# Side-chain replacements in a minibinder against a Roadblock/LAMTOR2 protein

The target is a Roadblock/LAMTOR2 domain-containing protein from Myxococcia, possibly represented here by a single domain.

Target sequence: MNSTARSPIRVTPLPRPGRRVAERRKQRSKGTGDAIELALSAAAQGSDLDVVLIADDYGMLVASSSTDLDLEMLAAITPIVSRGRAKATIKRNGEHRDLSVKSIKVLGETLHVAALGGQPSTRALGVMRSVTAARRILG

Starting minibinder, 65 residues: MTPRERRIADEVFPSLMKAMKQVSGITAVDAKLEIVEAYSRKRGSSPASIERQKPYLREKIEAAN

The target's site centres on a hydrophobic helical surface made of Met73, Ala76, Ile77 and Ile80. Around it lie the charged Glu72, Arg83 and Arg85, a loop spanning Tyr58 to Met60, and a stretch from Ala88 to Lys91 that leads into a strand.

All structures and outcomes here are computed, not measured, and come from assessing predicted interfaces. Each step modifies the current lead, the best design so far.

## 1. Serine 24 to alanine

Replacing serine 24 with alanine is predicted to make the binder far less potent than the starting design. In the binder's loop, Ser24 forms a backbone hydrogen bond with target Thr89 and also bonds to target His96. The variant has no reliable pose. Alanine keeps the backbone groups, so the missing hydroxyl or a changed loop shape may be responsible.

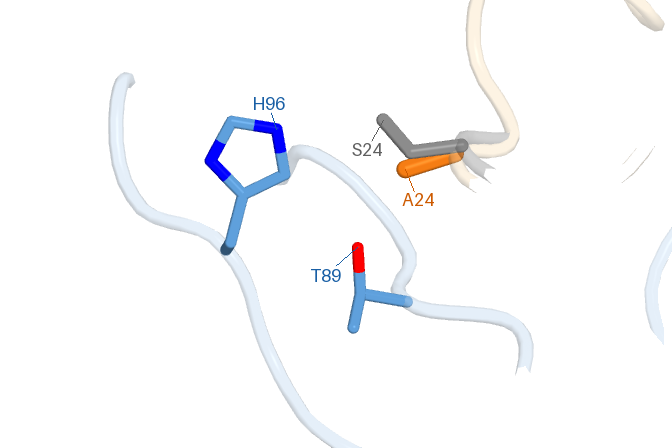
Serine 24 to alanine, overlaid on the earlier pose, with the old side chain gray, the new one orange, and target Thr89 and His96 blue. The close-ups each come from a single predicted structure, whose polar contacts are dashed; some don't hold up in repeat predictions, and the text doesn't count them.

## 2. Alanine 38 to tyrosine

The alanine 38 to tyrosine variant is expected to bind far less avidly than the current lead. Ala38, in the binder's second helix, rests against target Ala76. Two facing methyl groups allow a close approach that probably leaves no room for an aromatic ring, and the variant cannot be placed with confidence.

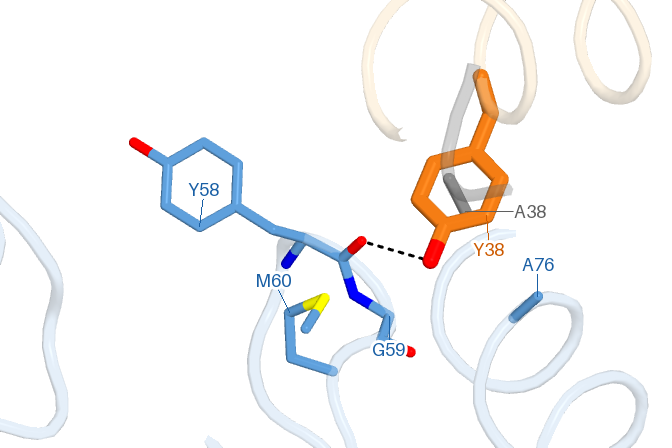
Alanine 38 to tyrosine, with target Tyr58, Gly59, Met60 and Ala76.

## 3. Arginine 41 to phenylalanine

In the arginine 41 to phenylalanine variant, predicted recognition of the target is far poorer. Binder Arg41, on the second helix, lies against target Tyr58 and hydrogen-bonds to its backbone. Phenylalanine offers a packing surface but lacks arginine's reach and hydrogen-bond donors, which may explain why no convincing complex emerges.

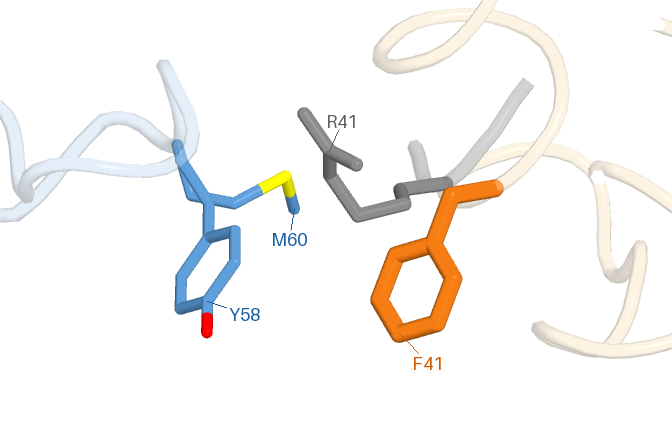
Arginine 41 to phenylalanine, overlaid on the earlier pose, with target Tyr58 and Met60.

## 4. Alanine 31 to serine and glutamate 62 to lysine

Changing alanine 31 to serine and glutamate 62 to lysine is predicted to render the binder far more potent, and both replacements pass into the current lead. Ser31, in the second helix, touches target Ile80 as alanine did. Position 62, in the third helix, makes no steady target contact with either side chain.

Elsewhere, binder Arg41 gains packing against target Met60, and binder Arg43 gains a salt bridge to target Glu72. Binder Val23 loses target Ile77, and binder Tyr39 loses its hydrogen bond to the backbone of target Met73. The binder may settle differently, but the local contacts do not explain the gain, and neither replacement can take the credit alone.

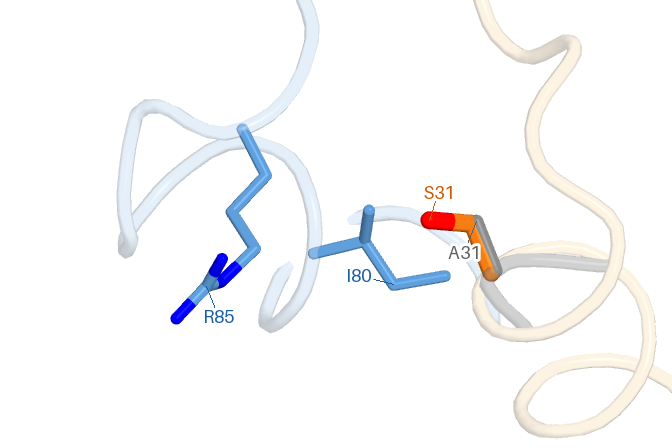
Alanine 31 to serine, with target Ile80 and Arg85.

## 5. Arginine 41 to alanine

The arginine 41 to alanine variant is expected to bind far less avidly than the current lead. Binder Arg41 now covers target Tyr58 and Met60, and without it the pose is uncertain. Together with step 3, this suggests that the target's loop favors a long side chain with a polar tip.

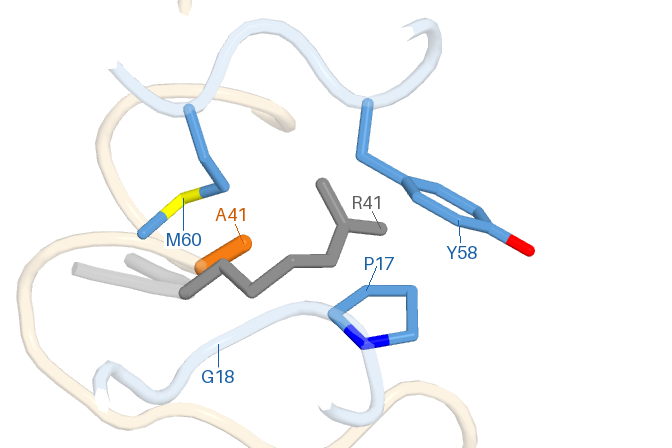
Arginine 41 to alanine, with target Pro17, Gly18, Tyr58 and Met60.

## 6. Glutamate 34 to serine

In the glutamate 34 to serine variant, modelled recognition is poorer. From the second helix, binder Glu34 leans on target Ile80 and forms a salt bridge with target Arg83. Serine only grazes that isoleucine and makes no salt bridge, so the loss of length and charge probably accounts for the decline.

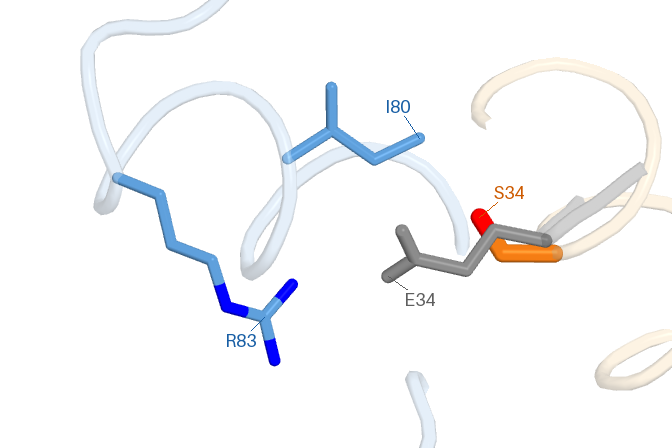
Glutamate 34 to serine, with target Ile80 and Arg83.

## 7. Isoleucine 26 to tyrosine

Replacing isoleucine 26 with tyrosine is predicted to leave the binder far less potent. Ile26 reaches from the binder's loop to target Ile77 and Ala88, whereas the variant finds no dependable placement. This nonpolar spot seems to suit a compact branched side chain better than a long ring bearing a hydroxyl.

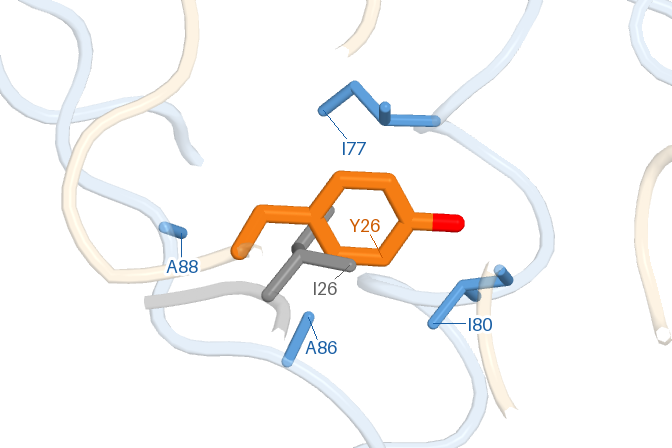
Isoleucine 26 to tyrosine, with target Ile77, Ile80, Ala86 and Ala88.

## 8. Valine 23 to leucine and tyrosine 39 to glutamine

The variant combining valine 23 to leucine with tyrosine 39 to glutamine is expected to bind far less avidly. In the current lead, loop residue Val23 meets target Met73 and Ile90, while second-helix Tyr39 covers target Glu72, Met73 and Ala76. The variant's pose is unresolved. Leucine may crowd the loop, or glutamine may supply too little nonpolar surface, but the effects cannot be separated.

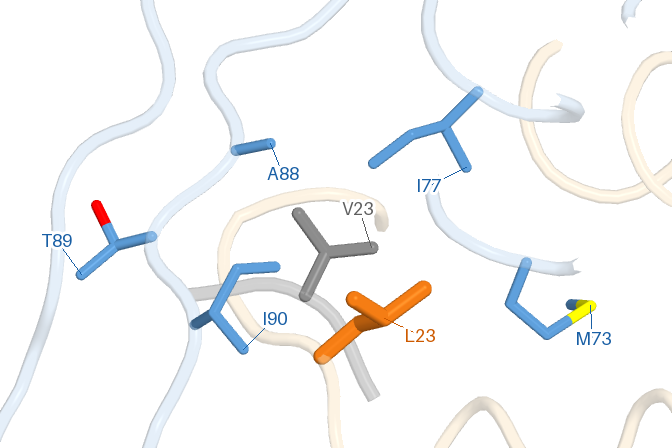
Valine 23 to leucine, with target Met73, Ile77, Ala88, Thr89 and Ile90.

## 9. Isoleucine 35 to methionine

In the isoleucine 35 to methionine variant, predicted recognition is better, and this design becomes the current lead. On the second helix, binder Ile35 touches target Met73, Ile77 and Ile80, while methionine touches target Ala76 and Ile77. Binder Gln22 takes over from binder Met20 against target Met73, and binder Ala38 gains target Gly59. The flexible, unbranched methionine may let the neighbouring surfaces fit together more closely.

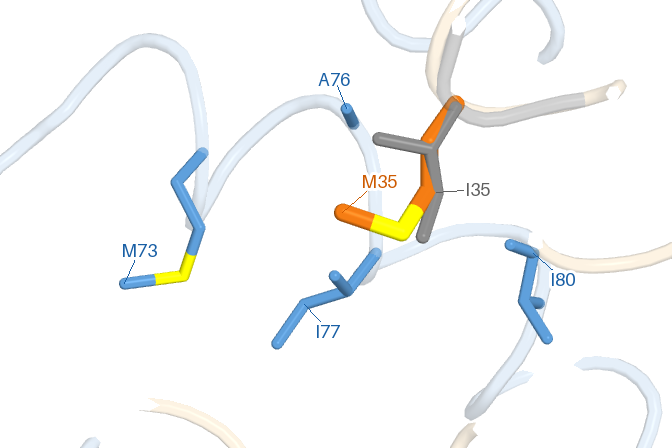
Isoleucine 35 to methionine, with target Met73, Ala76, Ile77 and Ile80.

## 10. Glutamine 22 to lysine and methionine 35 to isoleucine

Changing glutamine 22 to lysine and methionine 35 to isoleucine is predicted to make the binder less potent. At the end of the first helix, Lys22 keeps the backbone hydrogen bond to target Lys91 but loses glutamine's packing against target Met73, which binder Met20 touches again. Binder Ile35 adds target Met73 and Ile80 to methionine's contacts, so touching more residues need not help. Step 9 points to the return of isoleucine as the likely cost, though this pair does not isolate it.

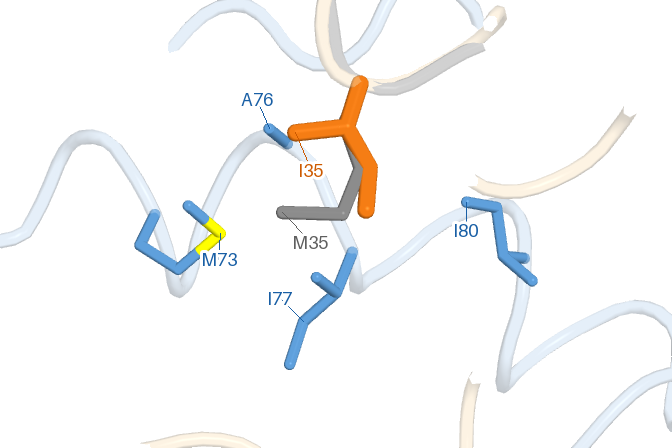
Methionine 35 to isoleucine, with target Met73, Ala76, Ile77 and Ile80.

## 11. Glutamine 22 to leucine

The glutamine 22 to leucine variant is expected to bind far less avidly than the current lead. Binder Gln22 touches target Met73 and pairs with the backbone of target Lys91. Leucine could in principle do both, yet it yields no trustworthy pose. The contacts do not explain this, although branching or lost polarity may matter.

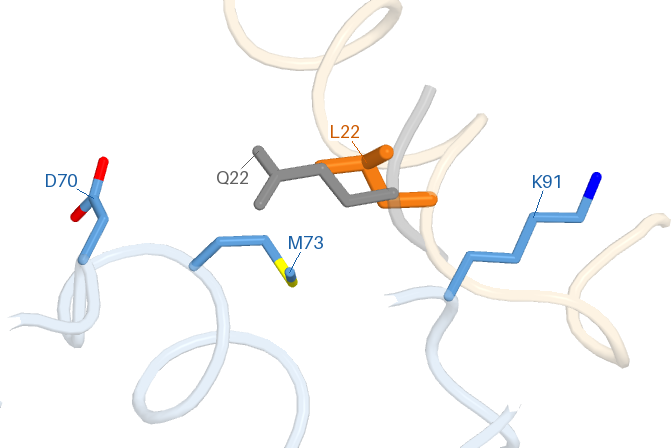
Glutamine 22 to leucine, with target Asp70, Met73 and Lys91.

## 12. Valine 23 to isoleucine and alanine 38 to arginine

With valine 23 changed to isoleucine and alanine 38 to arginine, computed recognition is far poorer. Binder Val23 sits against target Met73 and Ile90, and binder Ala38 against target Gly59 and Ala76. Enlarging both leaves the docking uncertain. Crowding at position 38 would agree with step 2, but the isoleucine may also contribute.

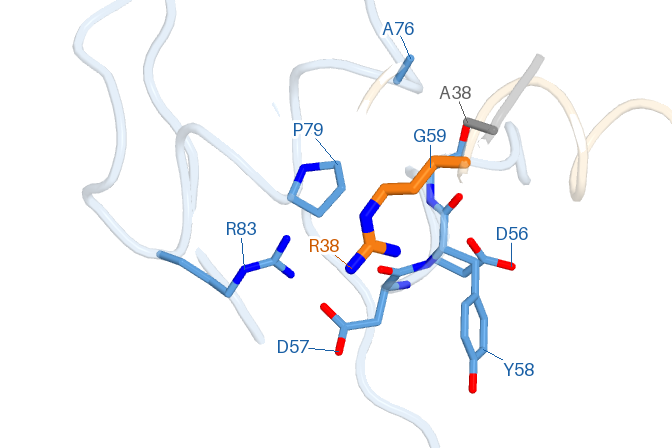
Alanine 38 to arginine, overlaid on the earlier pose, with target residues including Tyr58, Gly59 and Ala76.

## 13. Lysine 42 to methionine

Replacing lysine 42 with methionine is predicted to render the binder far less potent. Lys42, on the binder's second helix, lies along target Met60 and Glu72. Methionine keeps both and adds target Ala76, while binder Val23 regains target Ile77. However, binder Ser31, Met35 and Ala38 lose target Ile80, Ala76 and Gly59, respectively. A positive charge near the target's glutamate may help seat the helix, even without a modelled salt bridge.

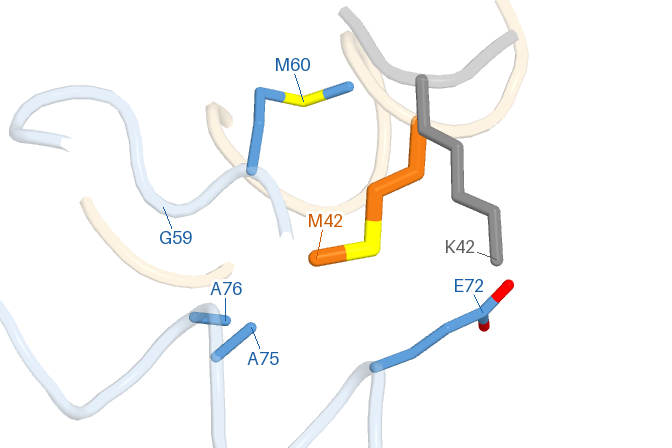
Lysine 42 to methionine, with target Gly59, Met60, Glu72, Ala75 and Ala76.

## 14. Glutamate 34 to alanine and methionine 35 to alanine

The variant carrying glutamate 34 to alanine and methionine 35 to alanine is expected to bind far less avidly. Binder Glu34 touches target Ile80 and forms salt bridges with target Arg83 and Arg85, while binder Met35 covers target Ala76 and Ile77. No clear pose survives the double truncation, plausibly because charge pairing and packing go together. Each replacement's share is unknown.

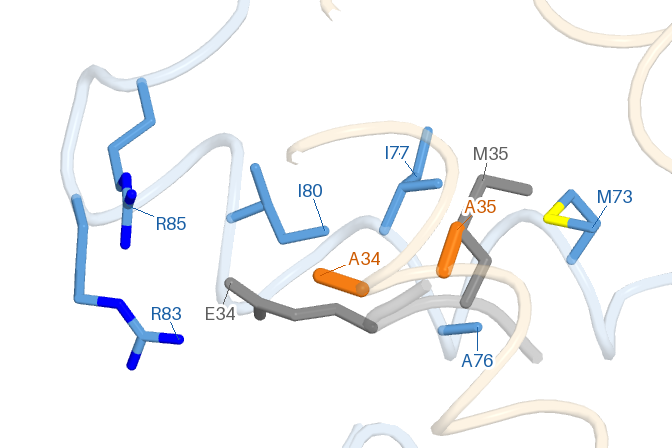
Glutamate 34 and methionine 35 to alanine, with target Met73, Ala76, Ile77, Ile80, Arg83 and Arg85.

## 15. Glutamine 22 to lysine

In the glutamine 22 to lysine variant, predicted recognition is about the same, and the current lead keeps glutamine. Binder Lys22 holds the backbone bond to target Lys91 and gives up packing against target Met73, which therefore appears dispensable at this position. This supports assigning the decline in step 10 to the isoleucine at position 35.

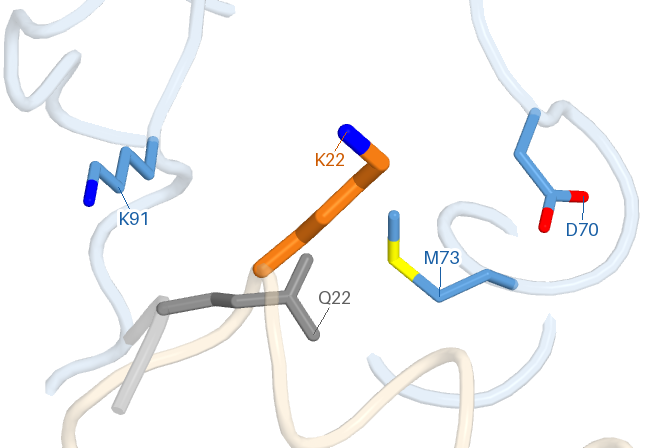
Glutamine 22 to lysine, with target Asp70, Met73 and Lys91.

## 16. Lysine 42 to alanine

Replacing lysine 42 with alanine is predicted to make the binder far less potent. Alanine still touches target Glu72 but no longer reaches target Met60. Binder Gln22 and Ser31 lose target Met73 and Ile80, respectively, while binder Val23 gains target Ile77. Since the long methionine also fares poorly, lysine probably contributes charge as well as reach.

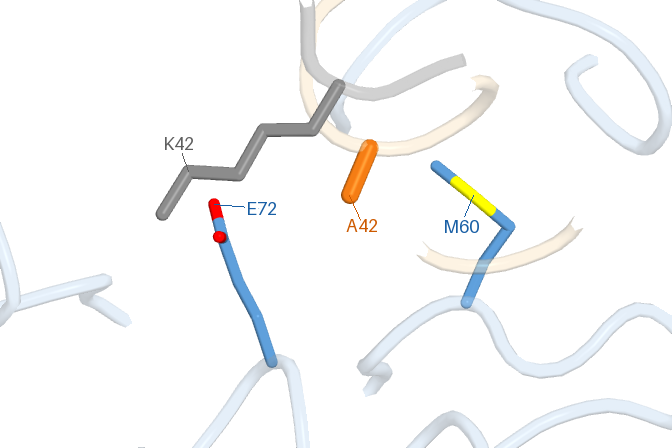
Lysine 42 to alanine, with the old binder overlaid on the new pose beside target Met60 and Glu72.

## 17. Glycine 25 to alanine and glutamate 34 to glutamine

The variant pairing glycine 25 to alanine with glutamate 34 to glutamine is expected to bind far less avidly, and its placement is unreliable. Binder Gly25 only brushes target Ala86 and Lys87, but it may permit a loop shape that alanine resists. Glutamine lacks the charge behind binder Glu34's salt bridges to target Arg83 and Arg85. Either replacement, or both, could be responsible.

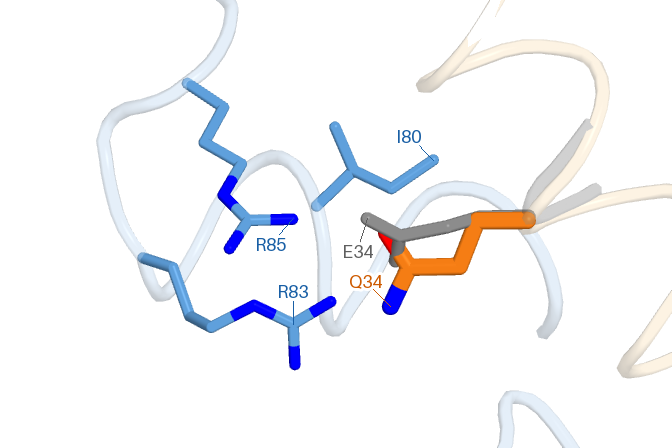
Glutamate 34 to glutamine, overlaid on the earlier pose, with target Ile80, Arg83 and Arg85.

## 18. Alanine 19 to phenylalanine

In the alanine 19 to phenylalanine variant, modelled recognition is far poorer. Ala19, in the binder's first helix, touches target Met73, and the variant gives no well-defined complex. Aromatic rings often pair well with methionine, but binder Gln22, Val23 and Tyr39 already surround this one, so space is probably lacking.

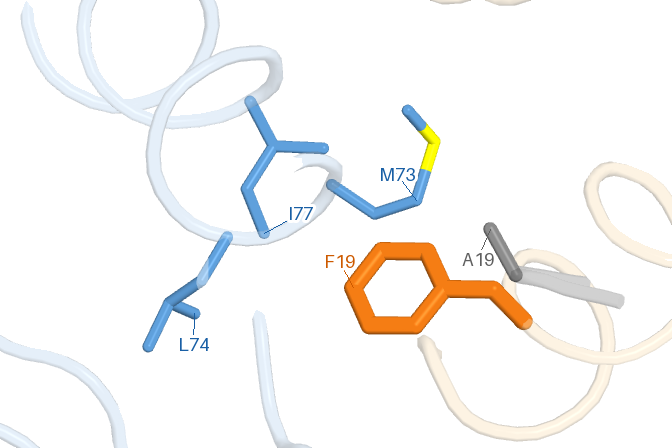
Alanine 19 to phenylalanine, with target Met73, Leu74 and Ile77.

## The resulting design

The best design carries alanine 31 to serine, isoleucine 35 to methionine and glutamate 62 to lysine. It is predicted to bind far better than the start, with a confidently modelled interface.

Final sequence: MTPRERRIADEVFPSLMKAMKQVSGITAVDSKLEMVEAYSRKRGSSPASIERQKPYLREKIKAAN

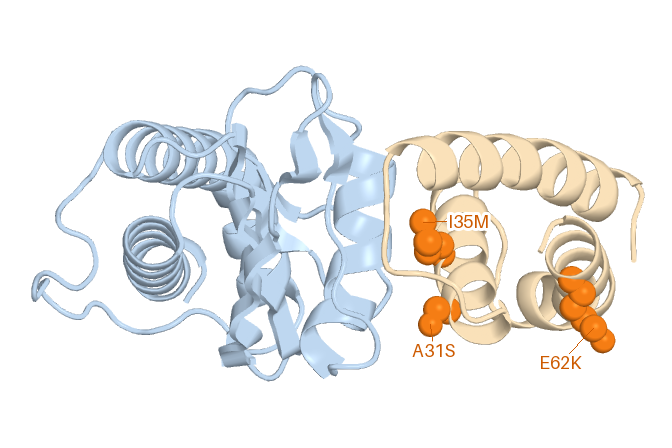
The whole final complex, with the target pale blue, the binder pale orange, and side chains that differ from the start as orange spheres.

## What this target wants from a binder

The predictions favor a binder whose backbone at positions 22 and 24 pairs with target Lys91 and Thr89. Position 22 accepts the long, polar glutamine or lysine but not leucine, and serine is preferred to alanine at 24. Binder Val23, Ile26, Met35 and Tyr39 cover the target's hydrophobic helix, with isoleucine favored over tyrosine at 26 and methionine over isoleucine at 35. Evidence for keeping binder Val23, Gly25 and Tyr39 comes only from paired replacements, and Ser31 and Lys62 are supported only as a pair.

Around this patch, the predictions favor long, charged side chains on the binder: Glu34 facing target Arg83 and Arg85, Arg41 against target Tyr58 and Met60, and Lys42 and Arg43 beside target Glu72. They disfavor neutral replacements at binder positions 34, 41 and 42, and bulky ones at 19 and 38, where alanine appears to let the two proteins sit close together.